Student: How does a small protein grip a helical surface where greasy side chains lie among polar and charged ones? It has to cover the former without stranding the latter away from water.

The target is the phosphorelay protein LuxU from Vibrio brasiliensis: MEYSCTELNYLINNVCFGNEADAMSLIKNLRSEILALGICCDPTSQSFVSIEDISSRKHKLVGSSGLLGLFSLSKYLREIVFIDGQFEYNYYTFVASIRAIISYLDELIRQLGKGKSYRCTCHIE

The starting design is a 64-residue minibinder: MNLEEFSFEYLEFDAEQLKKVIKEFENYEDVIDYLEDQMDKEPKNSVLYKLFLIFYKYYKKKAQ

Backbone model:
């Protein structure tokens, strides 16, 4: 997944009605939910939950990402498959995916932190 | 579309589609009630809660 100025502008303008602080807050909460899901996938964690619960939480994040207009993230999450009885495989596969997702979200946060005048606009047309 | 089915099976559902659902209400007070109900279903620290709160504030201003 790569930074998309089109997706960021959609989030700011169409979801947050132009409020960049709200866009930042949404991205940060999404980031926290992704990390929390990662902890729930760890079979050695006290927060470990069933495959059904993990799949349900991931599906909700697919929907949440889509509502934010982060379609690249929503598609990426949708393509992650959890295999029943394969707890270690599911965990290590999802940890690798988390790294990519967090990198994407952190770039969105970095671009928002620059303010409008300094933000990358290289994807306009 | 049934509003209770809003988040289910909509893999590319976005804010514009949510706005279209909202336009099917007859008045802003029904929209505000819908958004309050959605917020009540979500933890206050969740992204969905904050999304609905952003929409709630927006439509509450429009109802005034």
């Amino acid at each position: 997944m790569e930074y998309s100025c089109t997706e960021l502008n959609y989030l700011i303008n169409n979801v947050c009605f132009g409020n960049e602080a709200d866009a930042m807050s949404l991205i940060k909460n999404l980031r926290s939910e992704i990390l929390a899901l990662g902890i729930c996938c760890d079979p050695t964690s006290q927060s470990f939950v069933s495959i059904e619960d993990i799949s349900s939480r991931k599906h909700k994040l697919v929907g949440s990402s889509g509502l934010l207009g982060l379609f690249s993230l929503s598609k990426y999450l949708r393509e992650i498959v959890f295999i029943d009885g394969q707890f270690e495989y599911n965990y290590y596969t999802f940890v690798a995916s988390i790294r990519a997702i967090i990198s994407y979200l952190d770039e969105l946060i970095r671009q928002l932190g620059k303010g409008k005048s300094y933000r990358c606009t290289c994807h306009i047309e | 579309m049934n509003l209770e089915e809003f988040s289910f099976e909509y893999l590319e559902f976005d804010a514009e589609q949510l706005k279209k659902v909202i336009k099917e209400f007859e008045n802003y007070e029904d929209v505000i009630d819908y958004l309050e109900d959605q917020m009540d279903k979500e933890p206050k620290n969740s992204v969905l809660y904050k999304l609905f709160l952003i929409f709630y504030k927006y439509y509450k201003k429009k109802a005034q």

Tutor: Every structure and outcome we discuss is a computed prediction, and none is a measurement. Each round makes substitutions in the incumbent, the best binder so far, and is judged against it.

Student: We begin with L48A, I54Q and Y58Q. Binder Leu48 touches target Lys60 and Ser64, Ile54 meets target Cys16, Phe17, Asp22 and Leu26, and Tyr58 rests on target Phe17.

Tutor: Predicted affinity falls sharply, and no reliable bound arrangement emerges. Glutamines may suit that largely greasy patch poorly, but the three effects cannot be separated.

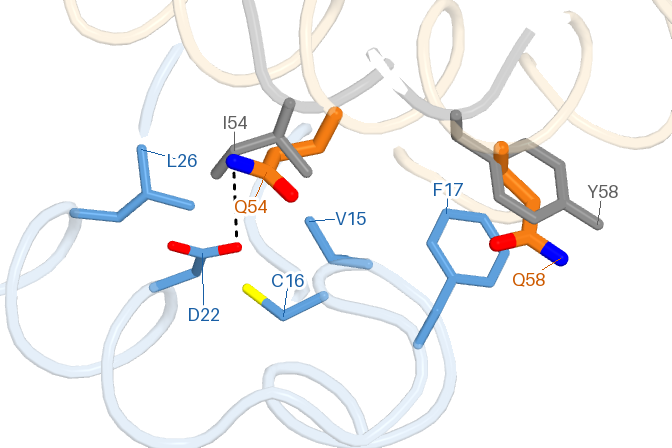
I54Q and Y58Q near target Cys16, Phe17 and Leu26, with old side chains gray, new ones orange and target residues blue. Each close-up shows one of several predicted models, with close polar atoms joined by dashes; the text goes by what most predictions agree on, which may be fewer bonds.

Student: What about K19F, V47T and I54L? Lys19 contacts target Asn14 and Phe17, while Val47 sits among target Leu26, Leu30, Glu33 and Leu68.

Tutor: The set is predicted to be neutral, so the incumbent stays. Thr47 adds hydrogen bonds to target Asn29, Leu30 and Glu33, but Phe19 gives up one to target Asn14, and Leu54 loses target Leu26. Gains and losses may cancel.

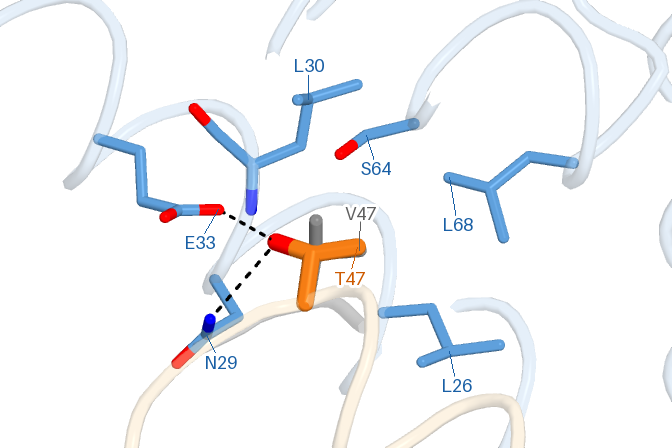
V47T beside target Asn29, Leu30 and Glu33.

Student: And S46W with L51W? Ser46 grazes target Asn29 and Glu33, and Leu51 lies against target Leu67.

Tutor: The pair is predicted to be strongly deleterious, leaving the binder's placement uncertain. Perhaps there is no room for one or both indole rings.

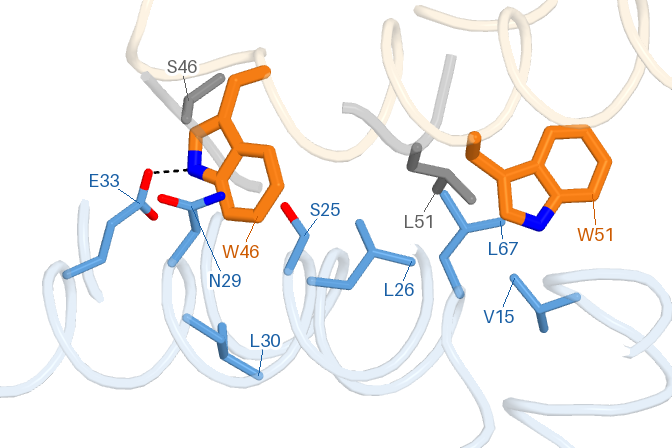
S46W and L51W near target Asn29, Glu33 and Leu67.

Student: N45Q and L48Y? Asn45 only brushes target Asn29, and Leu48 still meets target Lys60 and Ser64.

Tutor: Predicted affinity is lower. Yet Gln45 makes a backbone hydrogen bond to target Asn29, and Tyr48 bonds to the backbone of target Lys60 and Ser64. Binder Leu11 leaves target Arg78, but the contacts offer no clear explanation.

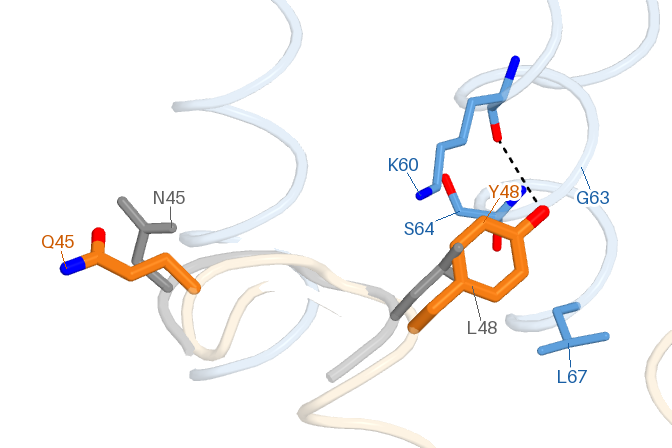
L48Y and N45Q, shown with target Lys60, Gly63, Ser64 and Leu67.

Student: Take D14I, K19R and F55Y. Asp14 touches target Tyr10 and Phe71, Lys19 bonds to target Asn14's backbone, and Phe55 covers target Val15 and Phe17.

Tutor: They are predicted to impair binding severely, with no dependable complex to inspect. Losing a loop carboxylate or burying a hydroxyl could each be costly.

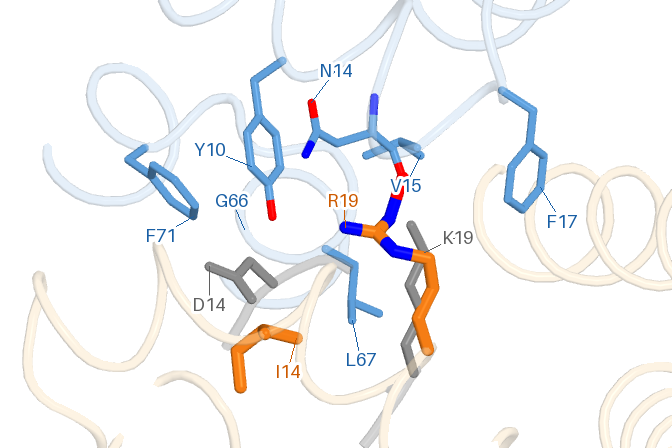
K19R and D14I near target Tyr10, Asn14 and Phe71.

Student: F8H and E16Y? Phe8 skims target His59, and Glu16 hydrogen-bonds to target Tyr10 and Asn14.

Tutor: Predicted affinity is essentially unchanged, and neither is kept. His8 finds no lasting partner, and Tyr16 retains only the backbone bond to target Tyr10. The glutamate side chain therefore looks dispensable.

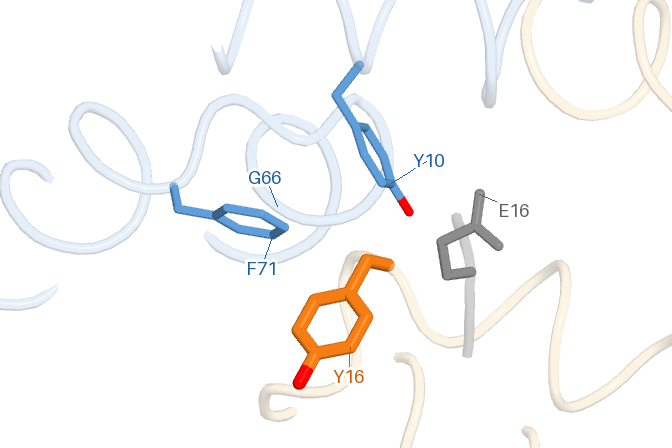
E16Y near target Tyr10 and Phe71, with the old binder laid onto the new pose.

Student: How about A15V with V47T? Binder Ala15 touches target Val15, and Val47 lies by target Leu26, Leu30, Glu33 and Leu68.

Tutor: This design is predicted to bind more tightly and becomes the incumbent. Binder Val15 also reaches target Tyr10 and Leu67. Thr47 hydrogen-bonds to target Asn29, Glu33 and the Leu30 backbone while packing against Ser64 and Leu68. Threonine offers valine's shape plus a hydroxyl, plausibly suiting this mixed pocket, though either substitution could supply the gain.

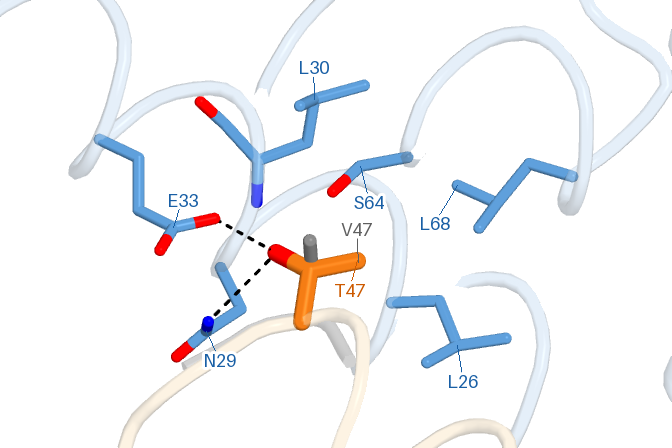
V47T among target Asn29, Leu30, Glu33 and Leu68.

Student: Then S46T and T47N? Ser46 hardly reaches target Asn29 and Glu33, while Thr47 makes those hydrogen bonds.

Tutor: Predicted affinity falls. Thr46 remains marginal. Asn47 bonds to target Asn29 and the Leu26 backbone but loses Leu30, Glu33 and Leu68, and binder Glu42's salt bridge to target Lys60 disappears. Polarity alone seems insufficient without the right shape.

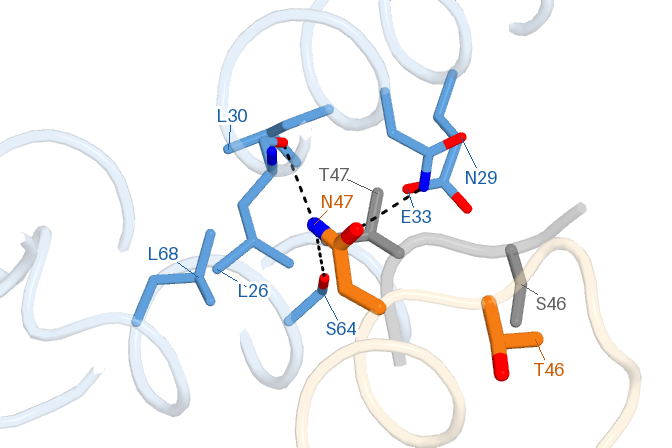
T47N and S46T beside target Leu26, Asn29 and Glu33.

Student: E12D, L18R and K50R? Glu12 forms a salt bridge with target Arg78, Leu18 touches target Leu67, and Lys50 bonds to target Asn29.

Tutor: These are predicted to be deleterious. The binder shifts, Asp12 scarcely reaches target Arg78, and Arg18 trades target Leu67 for a bond to Tyr10. Arg50 adds a bond to target Ser25, which apparently cannot repay the lost packing and ion pair.

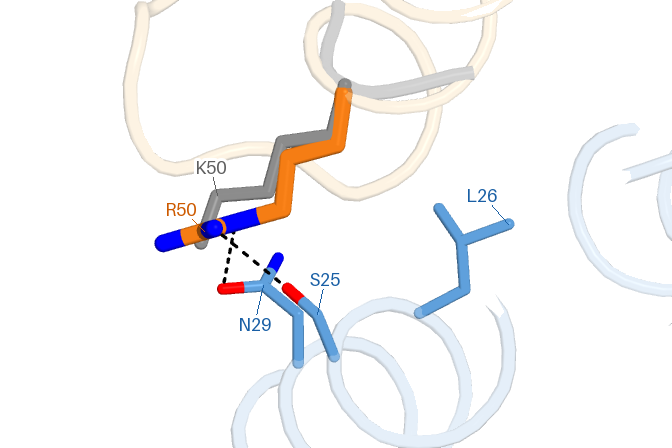
K50R near target Ser25, Leu26 and Asn29.

Student: F55L and Y58H? Both old rings lean on target Phe17, and Phe55 also touches target Val15.

Tutor: Predicted binding holds steady, as does the incumbent. Both replacements still meet target Phe17, although Leu55 loses target Val15. Smaller side chains seem adequate here.

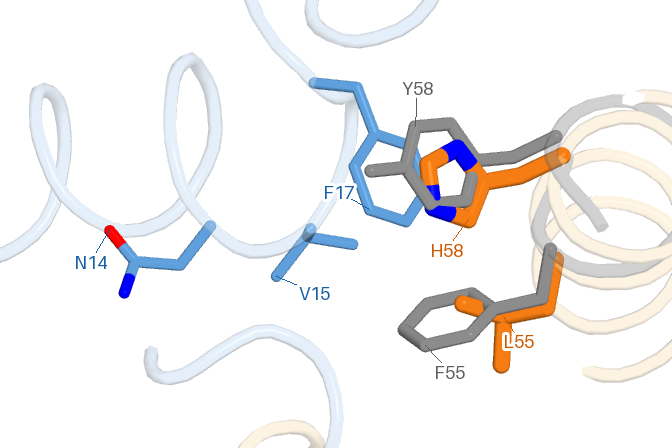
F55L and Y58H beside target Val15 and Phe17.

Student: What if L48A joins F55L and Y58H, trimming the leucine that touches target Lys60 and Ser64?

Tutor: Predicted affinity rises, and all three are carried forward. Ala48 just grazes target Ser64, binder Phe8 settles against target Lys60 and Gly63, and binder Val15 gains a backbone-to-backbone hydrogen bond with target Gly66. Since the other two were neutral together, L48A makes the difference in this setting, perhaps by allowing closer seating. That also casts suspicion on the opening round's glutamines.

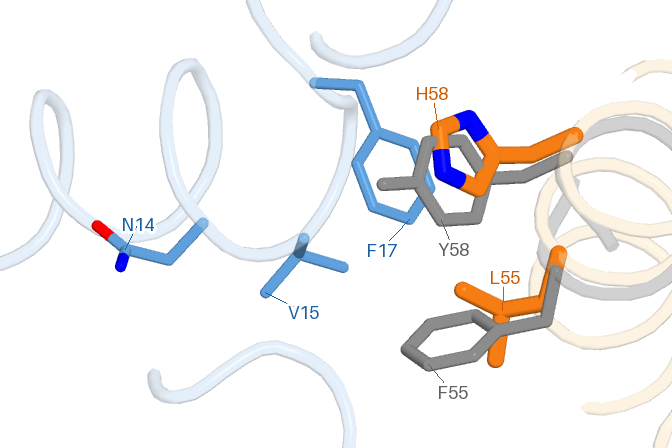
F55L and Y58H with target Asn14, Val15 and Phe17.

Student: L11T and I54N? Leu11 now touches target His59, and Ile54 touches target Asp22 and Leu26.

Tutor: This variant is predicted to bind more weakly. Thr11 makes only glancing contacts, Asn54 loses target Leu26, and binder Phe8 comes away from the target. The likely cost is lost hydrophobic packing.

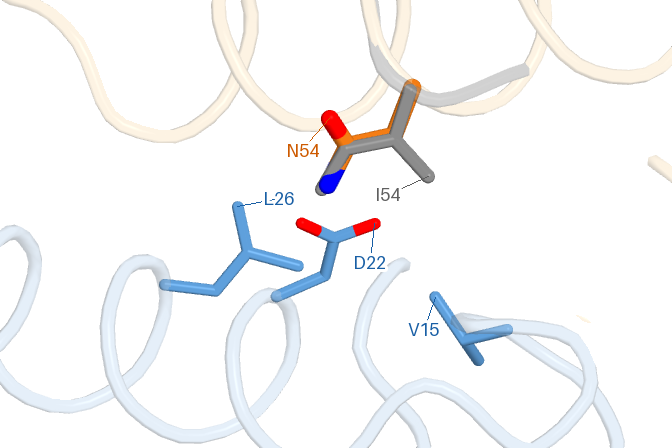
I54N near target Val15, Asp22 and Leu26.

Student: V15I and K19F? Binder Val15 sits against target Tyr10, Leu67 and Phe71, and Lys19 now bonds to target Tyr10.

Tutor: The pair is predicted to be beneficial, giving a new incumbent. Ile15 keeps those contacts and the bond to target Gly66, and adds target Val15. Phe19 makes little contact. Better filling by isoleucine is plausible, but neither substitution is tested alone.

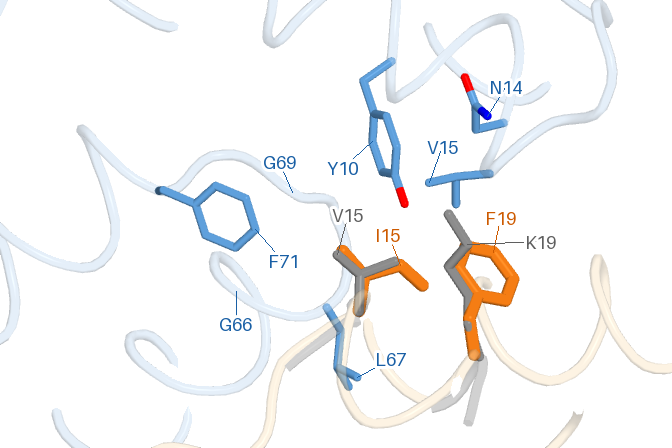
V15I and K19F among target Tyr10, Val15, Leu67 and Phe71.

Student: F6V, D14N and Q38N? Only Asp14 has steady partners, target Gly66 and Phe71.

Tutor: The predicted effect is neutral, so none is adopted. Asn14 in the binder keeps both contacts, suggesting that the charge is unnecessary. The other two stay clear of the target.

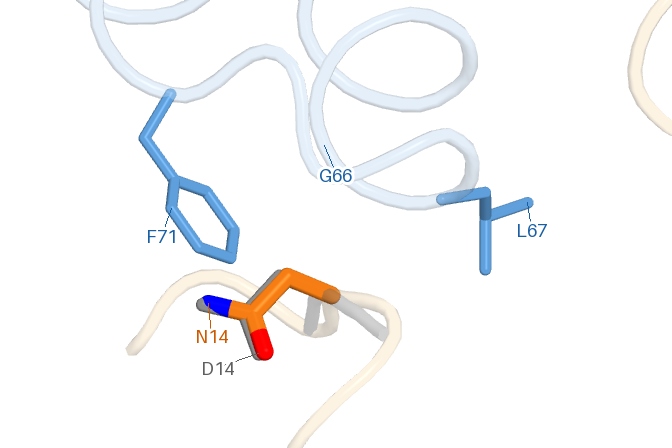
D14N beside target Gly66, Leu67 and Phe71.

Student: P43E and L51A? Pro43 brushes target Lys60, and Leu51 rests on target Leu67.

Tutor: Predicted affinity stays about level, with no change of incumbent. Glu43 finds no partner and binder Glu42 loses its salt bridge. Ala51 still touches target Leu67, joined by binder Phe52, which may compensate.

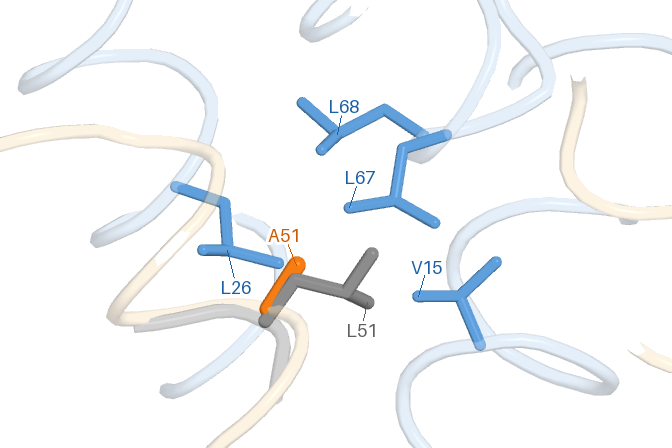
L51A near target Leu26, Leu67 and Leu68.

Student: E9A, I15R and K50W? Glu9 grazes target His59, Ile15 fills its hydrophobic niche, and Lys50 bonds to target Asn29.

Tutor: Predicted affinity is much lower. Ala9 has no steady contact, Arg15 loses target Val15 and the Gly66 bond, and Trp50 touches target Asn29 without hydrogen-bonding. A charge among greasy residues is a likely liability, though the blame may be shared.

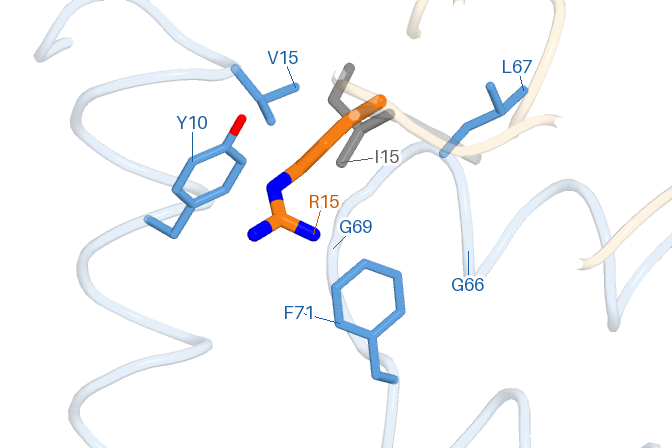
I15R among target Tyr10, Val15, Gly66 and Leu67.

Student: And D14N, D33E and Y49W? Asp14 touches target Gly66 and Phe71, while Asp33 and Tyr49 have no regular target partners.

Tutor: They are predicted to be neutral, and the incumbent stands. The asparagine again preserves both contacts, and the others remain uninvolved, which probably explains it.

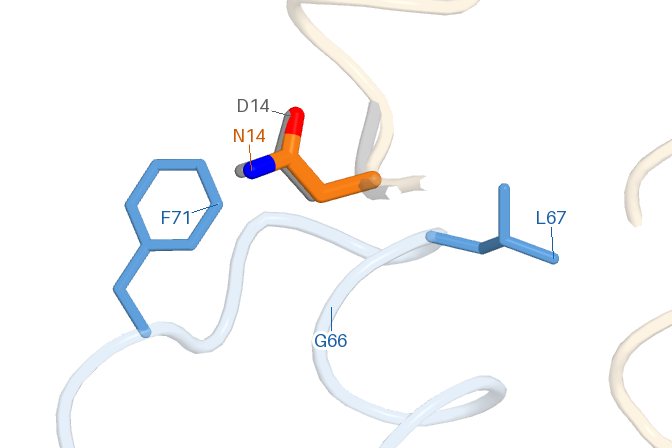
D14N next to target Gly66 and Phe71.

Student: Which design comes out best overall?

Tutor: The one carrying A15I, K19F, V47T, L48A, F55L and Y58H. It is predicted to bind far more tightly than the start, with a confidently modelled interface.

Its sequence is: MNLEEFSFEYLEFDIEQLFKVIKEFENYEDVIDYLEDQMDKEPKNSTAYKLFLILYKHYKKKAQ

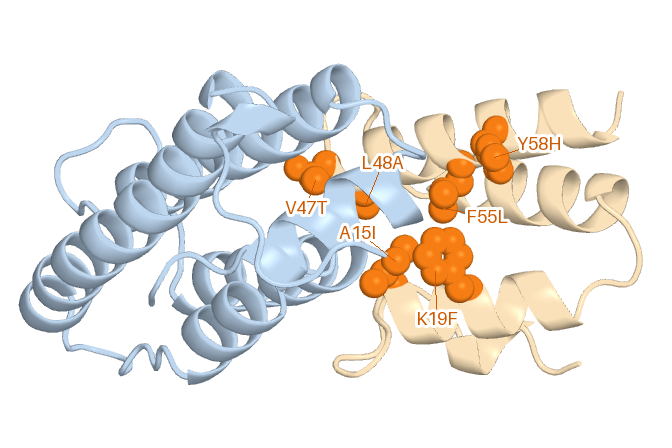
The final complex, with the target pale blue, the binder pale orange and side chains that differ from the start as orange spheres.

Student: So what does this target want?

Tutor: The predictions favor a branched hydrophobic residue at binder position 15, against target Tyr10, Val15, Leu67 and Phe71, with its backbone bonded to Gly66. They favor threonine at 47, bonding to target Asn29, Leu30 and Glu33, and a small residue at 48. Position 54 suits isoleucine or leucine beside target Cys16 and Phe17, while binder Leu55 and His58 suffice to cover that ring. Binder Lys50 supplies a bond to target Asn29, and position 14 accepts aspartate or asparagine.

Judging from combined substitutions, the predictions argue against arginine at 15 or 18, asparagine at 47, polar amides at 54, and bulky aromatics at 46, 48 or 51.